# Fitting a helical minibinder to the peroxide regulator PerR

This site on PerR, a FUR-family peroxide stress regulator from Myxococcota, posed a problem of mixed chemistry. Aromatic side chains on its helices sat among charged and polar groups, flanked by loops with exposed backbone. A binder had to cover the greasy parts without leaving the polar ones short of partners.

Target sequence: MRGRDTIASSRSADAKARVGRAAKTSKTAAKSHPHPRAEELLAELKRAGLKLTPQRIAIVRTLADDHSHPTAQDLFDRLRGAFPTMSFATVYNTLDALANCGLTGSLNLGGAIRFDPNTSPHHHAVCDGCGAIVDIPAEPPAAETKRLVLEGADGFRVRTEERIFRGLCRGCSTPQ

Starting binder, 70 residues: MTYREQFREEVRRAAERQIAELERIAKNPGSPERREQLRKQVRELLPLMEKLGLDNARLRDLYRKVFPDQ

Computed backbone of the complex, before any changes:
């Protein structure tokens, strides 16, 4: 969300007139949505050597707009209506390519892997009762956390920190 | 490693669903469109399973029985 949209000042300055050929004219291409994250992901897949077929483009655009942390099966189920010949293998290979390039996060919460197109630093809260997953804004690792890591694994270079808070949401917090 | 193991498990579960569907249409063929969708799903899953080191013999053999000219 953050840095890409902020660069939007250069895109939005263009989107008004210069790039406006298509920027605001969703009326002729109902499926044409300006998704900077989707376009970034597609460009990286192309650089990784994958052809940008209509099916792969649909997968990436669906993922980029999805904040529910979908599984490969979730995406396949959503897309096979519009793409009856879409295969699970195509969805899997597209997601795997994105994850291998560091362009999507992956959450292993038991069960299927969930994909997260938001690669900005953030954490997750997971309800053990209903499975709801909520993004939590992240700050740089606390000084205490960095100190503990450095003391326990001397020479370890921290690149990122990801926390998962497990518990029960309000609706599930009254155990029976 | 957990990521790769989880992805292998997801593909394995997809194969089990395709096996069940092939068994179902072997007994009661659905629409031609549904059959073609399944044929393509299986044809593309088999090489992915092989790439991941998963045993695909059961799915492959059932696929050949249901789609013998393919």
């Amino acid at each position: 969300m953050r840095g890409r949209d902020t660069i939007a000042s250069s895109r939005s300055a263009d989107a008004k007139a210069r790039v406006g050929r298509a920027a605001k004219t969703s009326k002729t291409a109902a499926k044409s949505h300006p998704h900077p994250r989707a376009e970034e992901l597609l460009a990286e897949l192309k650089r990784a050597g994958l052809k940008l077929t209509p099916q792969r483009i649909a997968i990436v655009r669906t993922l980029a707009d999805d904040h529910s942390h979908p599984t490969a099966q979730d995406l396949f189920d959503r897309l096979r209506g519009a793409f009856p010949t879409m295969s699970f293998a195509t969805v899997y290979n597209t997601l795997d390519a994105l994850a291998n390039c560091g362009l999507t996060g992956s959450l292993n919460l038991g069960g299927a892997i969930r994909f997260d197109p938001n690669t900005s630093p953030h954490h997750h809260a997971v309800c053990d009762g209903c499975g709801a997953i909520v993004d939590i804004p992240a700050e740089p690792p606390a000084a205490e956390t960095k100190r503990l890591v450095l003391e326990g694994a001397d020479g370890f270079r921290v690149r990122t920190e990801e926390r998962i808070f497990r518990g029960l949401c309000r609706g599930c917090s009254t155990p029976q | 490693m957990t990521y790769r193991e989880q992805f292998r498990e997801e593909v394995r579960r997809a194969a089990e669903r395709q096996i069940a569907e092939l068994e179902r249409i072997a007994k009661n063929p659905g629409s031609p469109e549904r059959r073609e969708q399944l044929r393509k799903q299986v044809r593309e899953l088999l090489p992915l399973m092989e790439k991941l080191g998963l045993d695909n013999a059961r799915l492959r053999d059932l696929y050949r029985k249901v789609f013998p000219d393919q």

Every structure and outcome here was computed, so the effects on binding are a prediction model's presumably reasonable guesses, and none was measured.

At the start, binder helix 1 ran from target Asn108 and Ile113 past Tyr92 to Phe88 and Gln73. Helix 2 followed the target loop around Thr85 and Ser87 and also reached Tyr92. Each step mutated the current lead, meaning the best design so far, and was judged against it. All mutations were in the binder.

## 1. Positions 10 and 37

The first step combined p.Glu10Lys and p.Gln37Trp. Glu10, on helix 1, had rested against target Ala112 and hydrogen-bonded to the Ile113 backbone, while Gln37, on helix 2, only grazed target Pro84. Computed binding went down, and the model could not place the variant reliably. Lysine cannot accept a hydrogen bond as glutamate can, which may have mattered, but the bulky tryptophan was also a suspect.

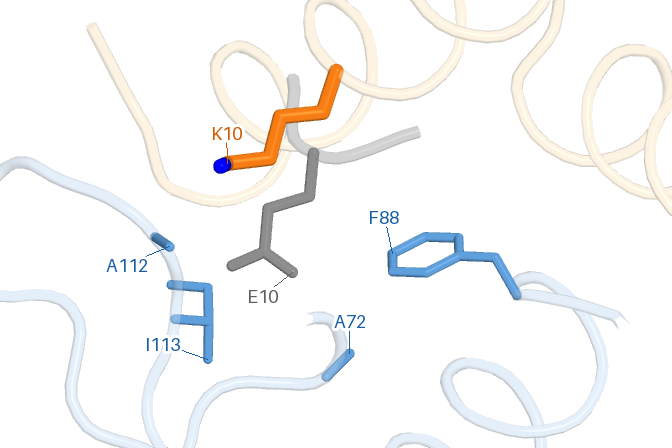
The site of p.Glu10Lys near target Ala112 and Ile113, with the old side chain gray, the new one orange and target residues blue. The close-ups each come from a single predicted structure, whose polar contacts are dashed; the text goes by what most predictions agree on, which may be fewer bonds.

## 2. Position 10

Next, p.Glu10Gln alone altered that same partner of target Ala112 and Ile113. Computed binding fell, again without a dependable pose. Glutamine keeps the length but lacks the charge, suggesting that this loop preferred a carboxylate, the stronger hydrogen-bond acceptor.

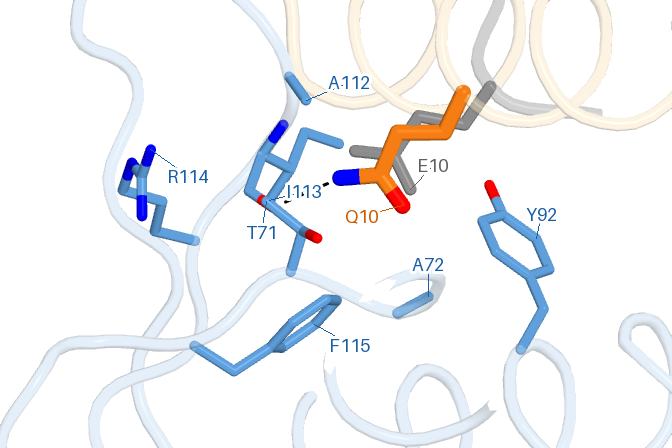
The p.Glu10Gln mutation with target Ala112, Ile113 and Arg114.

## 3. Positions 7 and 11

This step paired p.Phe7Tyr with p.Val11Ile on helix 1. Phe7 had lain against target Tyr92, Asp96 and Ile113, and Val11 against Tyr92. The pair lowered computed binding and left the placement uncertain. Both side chains grew, so crowding near target Tyr92 was plausible, though neither could be singled out.

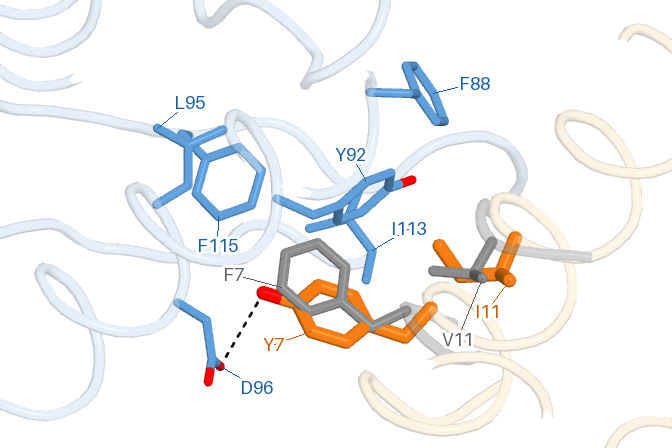
The p.Phe7Tyr and p.Val11Ile mutations among target Tyr92, Asp96 and Ile113.

## 4. Positions 7 and 10

Here p.Phe7Arg replaced the ring beside target Tyr92, Asp96 and Ile113, and p.Glu10Asp shortened the acid at target Ala112 and Ile113. Computed binding rose sharply, and this became the current lead.

Arg7 formed a salt bridge with target Asp96 while still touching Tyr92 and Ile113, and Asp10 kept the glutamate's contacts. The backbone of binder Met1 took over from Gln6 in hydrogen-bonding to target Asn108. Giving an aspartate a cation in place of a nonpolar ring was a likely benefit, but the two mutations were never separated.

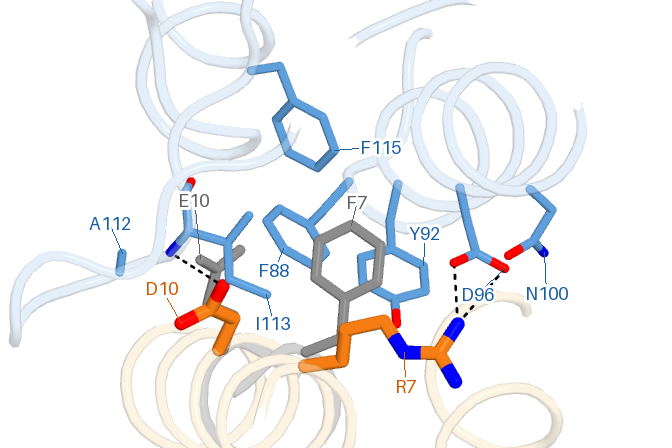
The p.Phe7Arg and p.Glu10Asp mutations with target Tyr92, Asp96, Ala112 and Ile113.

## 5. Positions 6, 41 and 44

The mutations were p.Gln6Glu, p.Gln41Arg and p.Glu44Asp. Gln6 had touched target Asn108 and Ile113 and hydrogen-bonded to the Gly111 backbone. On helix 2, Gln41 had met target Phe76 and Ser87, and Glu44 had hydrogen-bonded to Ser87. Computed binding dropped steeply, with no trustworthy pose. Losing the amide donor at position 6 was one possible cause among the three changes.

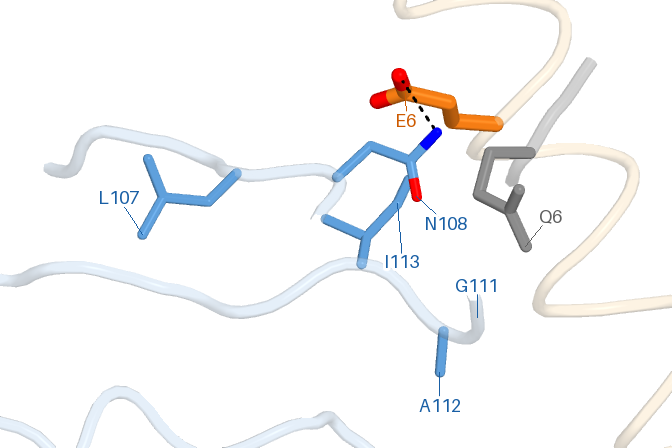
The p.Gln6Glu mutation beside target Asn108, Gly111 and Ile113.

## 6. Positions 6 and 10

With p.Gln6Tyr and p.Asp10Met, the side chains bonded to the backbone of target Gly111 and Ile113 were both exchanged. A large fall in computed binding followed, and the model settled on no clear arrangement. The bulkier, greasier replacements probably served the loop's polar backbone poorly.

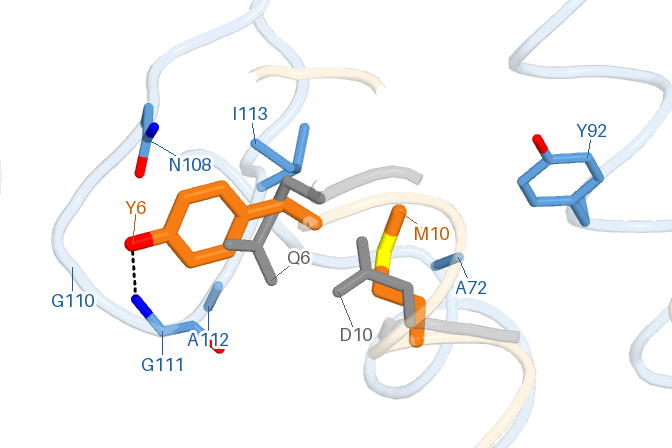
The p.Gln6Tyr and p.Asp10Met mutations along target Gly111, Ala112 and Ile113.

## 7. Positions 14, 40 and 48

This step made p.Ala14Phe, p.Lys40Leu and p.Leu48Ile. Ala14 had touched target Phe88, Lys40 had touched Thr85, and Leu48 had touched Ala89 and Tyr92. Computed binding went far down.

Phe14 reached target Gln73 and Phe76 as well as Phe88, but Leu40 found no lasting partner and Ile48 kept only Ala89. The losses along helix 2 may have outweighed the ring's wider reach.

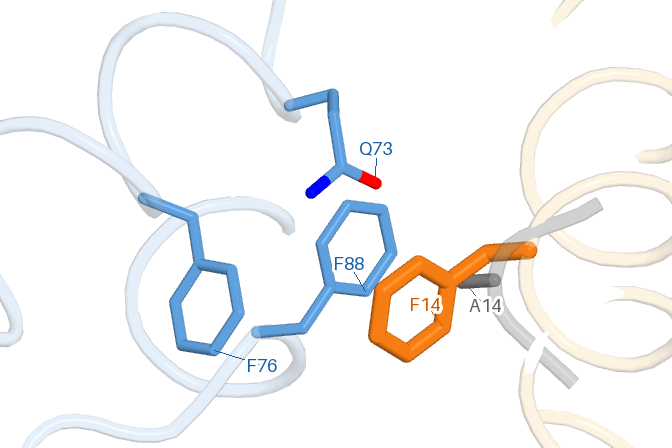
The p.Ala14Phe mutation facing target Gln73, Phe76 and Phe88.

## 8. Position 11

On its own, p.Val11Phe enlarged a small side chain that rested on target Tyr92. The result was much lower computed binding.

Phe11 touched target Phe88, Ala89 and Tyr92, and binder Asp10 gained a hydrogen bond to Tyr92. However, binder Leu48 lost Tyr92 and Gln6 lost target Asn108. The ring seemed to disturb its neighbours' fit, so touching more of the target brought no benefit.

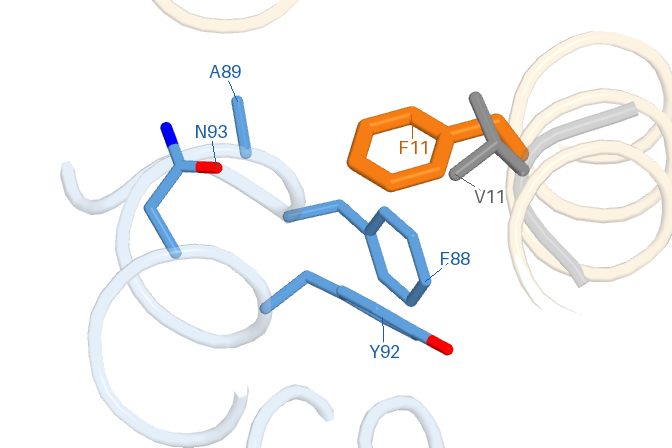
The p.Val11Phe mutation with target Phe88, Ala89 and Tyr92.

## 9. Position 41

The single mutation p.Gln41Lys changed a helix 2 residue lying against target Phe76 and Ser87. Computed binding went up, and the lysine was carried into the current lead.

Lys41 hydrogen-bonded to the backbone of target Pro84 and lay along Thr85 and Ser87. Binder Gln37 now touched Thr85, while Lys40 let go of it. A flexible chain ending in a charged donor probably suited the loop's exposed carbonyl.

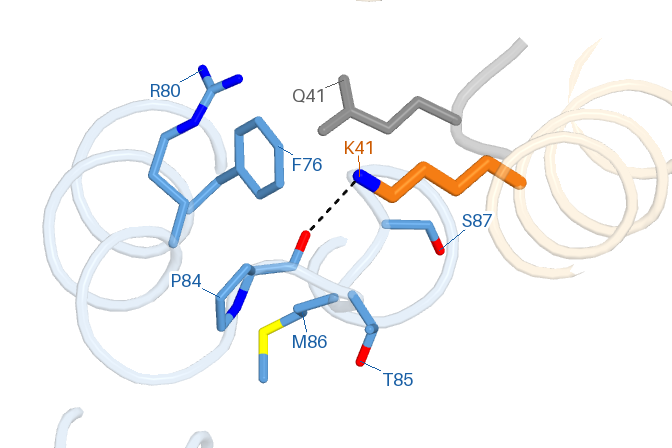
The p.Gln41Lys mutation beside target Pro84, Thr85 and Ser87.

## 10. Position 3

Near the start of helix 1, p.Tyr3Arg replaced a ring that covered target Ser106 and Ile113. Computed binding fell heavily. Arg3 hydrogen-bonded to Ser106 but no longer touched Ile113, which suggested that nonpolar cover was worth more here than the new polar bond.

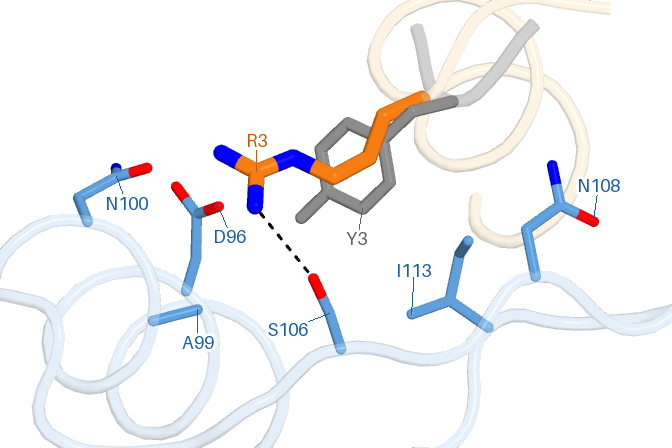
The p.Tyr3Arg mutation near target Ser106 and Ile113.

## 11. Positions 18 and 41

This step joined p.Gln18Asn with p.Lys41Gln. Gln18, on helix 1, had lain against target Phe76 and Phe88, and Lys41 had bonded to the Pro84 backbone and touched Thr85 and Ser87. Computed binding declined.

Asn18, apparently too short, made no persistent contact, and Gln41 touched only target Phe76. The reversal at position 41 agreed with step 9, though the shortening could have contributed.

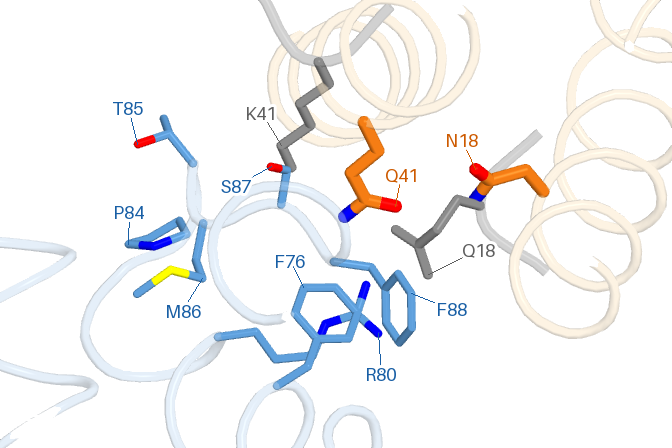
The p.Lys41Gln and p.Gln18Asn mutations with target Phe76, Pro84 and Phe88.

## 12. Positions 3, 37 and 44

The mutations were p.Tyr3Phe, p.Gln37Leu and p.Glu44Asp. Tyr3 had touched target Ser106 and Ile113, Gln37 had touched Thr85, and Glu44 had hydrogen-bonded to Ser87 and Thr90. Together they raised computed binding, and all three entered the current lead.

Phe3 added target Asn108 to the ring's contacts, and Leu37 sat against Thr85, which binder Lys40 also regained. Asp44 kept the bond to Ser87 but not the one to Thr90. Better nonpolar fit may have helped, though no mutation was isolated. Asp44 was evidently tolerable here, despite its part in step 5.

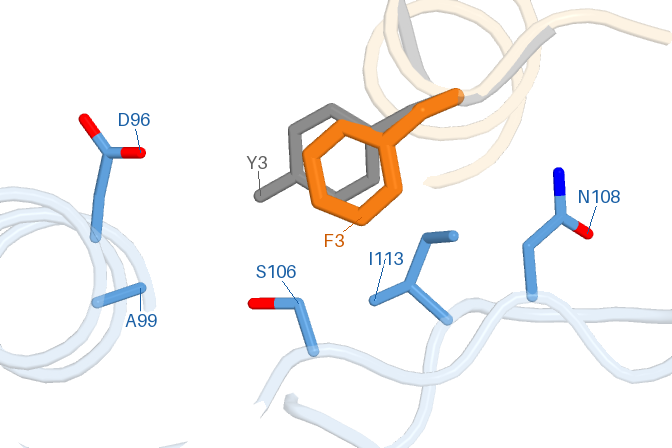
The p.Tyr3Phe mutation against target Ser106, Asn108 and Ile113.

## 13. Positions 37, 40 and 48

Helix 2 received p.Leu37Ser, p.Lys40Gln and p.Leu48Met. Leu37 and Lys40 had touched target Thr85, the lysine also bonding to its backbone, and Leu48 had met Phe88, Ala89 and Tyr92. Computed binding suffered a large drop.

Ser37 bonded to the target Pro84 backbone, but Gln40 only brushed Thr85 and Met48 lost Phe88. On helix 1, Val11 and Gln18 left their aromatic partners on the target, so the damage probably involved the seating of both helices.

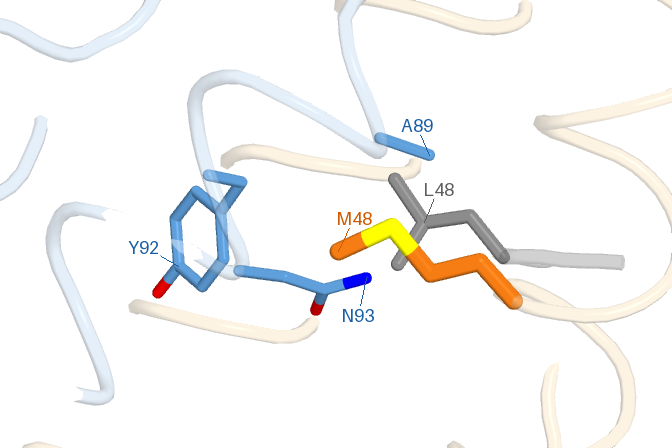
The p.Leu48Met mutation near target Ala89 and Tyr92, with the old binder overlaid on the new pose.

## 14. Positions 3 and 11

Here p.Phe3Arg replaced the ring on target Ser106, Asn108 and Ile113, and p.Val11Phe enlarged the residue on target Tyr92. Computed binding sank a long way.

Arg3 bonded to the target Ser106 backbone and formed a salt bridge with Glu162, while Phe11 touched Phe88 and Tyr92. Binder Met1 and Gln6 lost their hydrogen bonds to target Asn108 and Gly111. Helix 1 appeared to have shifted, and each replacement residue had already fared badly alone.

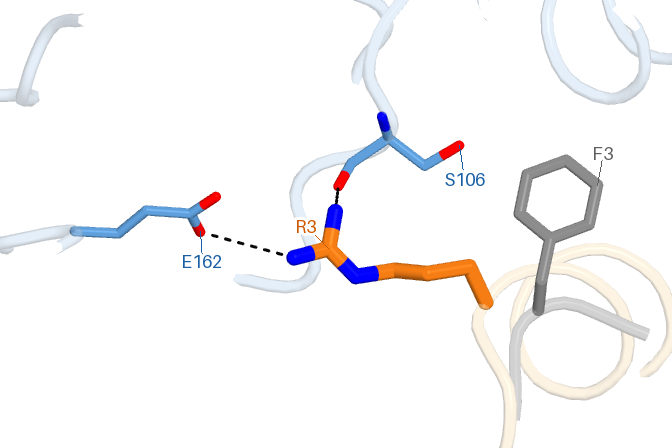
The p.Phe3Arg mutation with target Ser106 and Glu162, with the old binder overlaid on the new pose.

## 15. Positions 10 and 44

The pair p.Asp10Gln and p.Asp44Arg replaced the acids bonded to the target Ile113 backbone and to Ser87. Computed binding was far lower, and no pose was credible. Neutralising position 10 echoed step 2, while arginine added bulk and reversed the charge at position 44, so either could have been responsible.

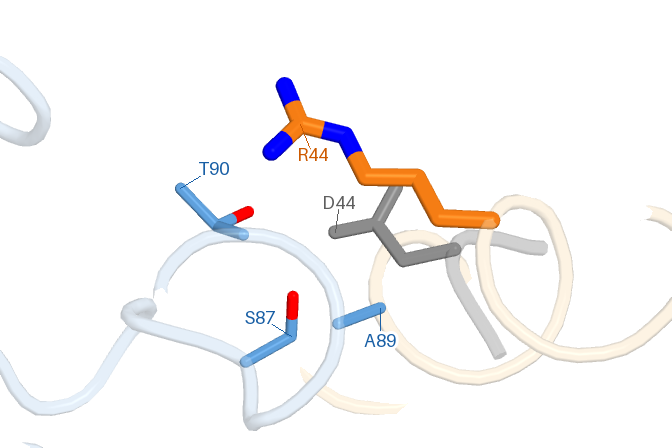
The p.Asp44Arg mutation near target Ser87 and Thr90, with the variant overlaid on the earlier design's pose.

## 16. Positions 11 and 41

This step combined p.Val11Phe, at the contact with target Tyr92, and p.Lys41Gln, at the contact with target Thr85 and the Pro84 backbone. Computed binding plunged, leaving the pose unresolved. That fitted the separate comparisons in steps 8 and 9, which had favored valine and lysine.

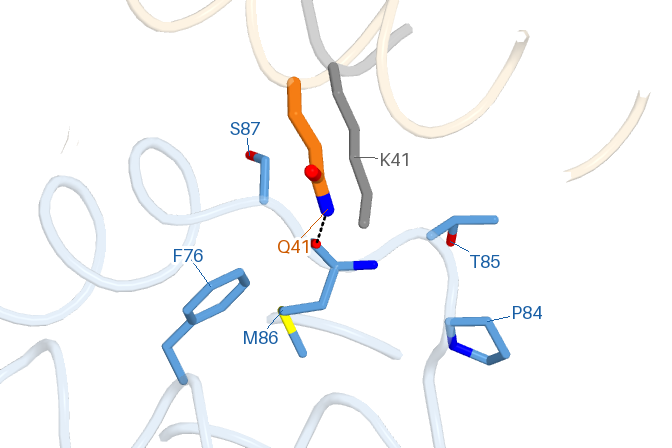
The p.Lys41Gln mutation beside target Pro84, Thr85 and Ser87.

## 17. Position 6

Alone, p.Gln6Leu replaced the amide that touched target Asn108, Gly111 and Ile113 and bonded to the Gly111 backbone. It cut computed binding severely. Leu6 still touched Asn108 and Ile113 but lost Gly111. Since leucine is similar in size, the missing hydrogen bond was the likely cause.

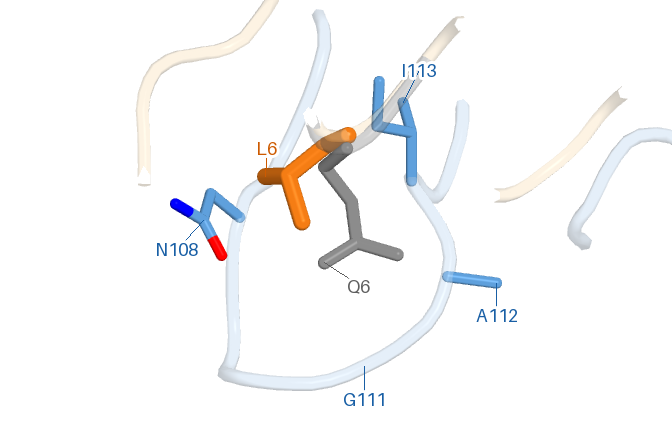
The p.Gln6Leu mutation with target Asn108, Gly111 and Ile113.

## 18. Positions 3, 14 and 41

The mutations were p.Phe3Arg, p.Ala14Arg and p.Lys41Gln. Phe3 had covered target Ser106, Asn108 and Ile113, Ala14 had touched Phe88, and Lys41 had met Thr85 and the Pro84 backbone. Computed binding went down greatly, and the binder could not be placed with confidence. Arg3 and Gln41 had each been disfavored before, so little could be learned about Arg14.

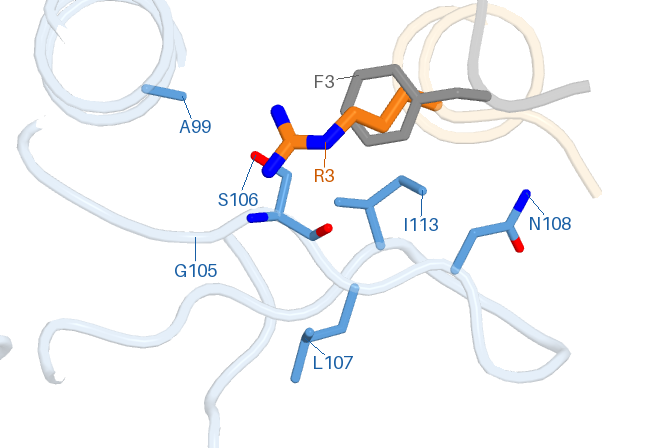
The p.Phe3Arg mutation near target Ser106, Asn108 and Ile113, with the variant overlaid on the earlier design's pose.

## The resulting design

The best design came from step 12 and carried p.Tyr3Phe, p.Phe7Arg, p.Glu10Asp, p.Gln37Leu, p.Gln41Lys and p.Glu44Asp. Its computed binding was far above that of the start, and its interface was predicted with confidence.

Final sequence: MTFREQRREDVRRAAERQIAELERIAKNPGSPERRELLRKKVRDLLPLMEKLGLDNARLRDLYRKVFPDQ

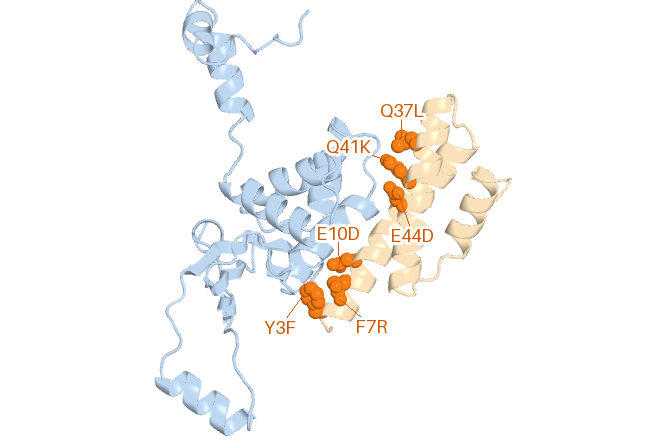
The whole final complex, with the target pale blue, the binder pale orange and side chains that differ from the start as orange spheres.

## What the predictions favor at this site

On binder helix 1, the predictions favored an aromatic ring at position 3 over target Ile113, glutamine at 6 for the Gly111 backbone, and an acid at 10 for the Ile113 backbone. Arginine at 7, facing target Asp96, came with the largest gain, shared with Asp10. Compact valine suited position 11 against target Tyr92. Binder Ala14 and Gln18 covered target Phe88, though neither was varied alone.

On helix 2, the clearest preference was lysine at 41 for the target Pro84 backbone. Support was less direct for Leu37 and Lys40 at target Thr85, an acid at 44 for Ser87, and Leu48 across Phe88, Ala89 and Tyr92. Binder Arg17, Glu21 and Lys51 paired with target Gln73, Arg80 and Asp96, respectively, but went untested.

The predictions argued against arginine at 3, phenylalanine at 11, and giving up the amide at 6 or the negative charge at 10. They favored matching the loops' backbone groups and keeping both helices seated over adding contacts through a larger side chain.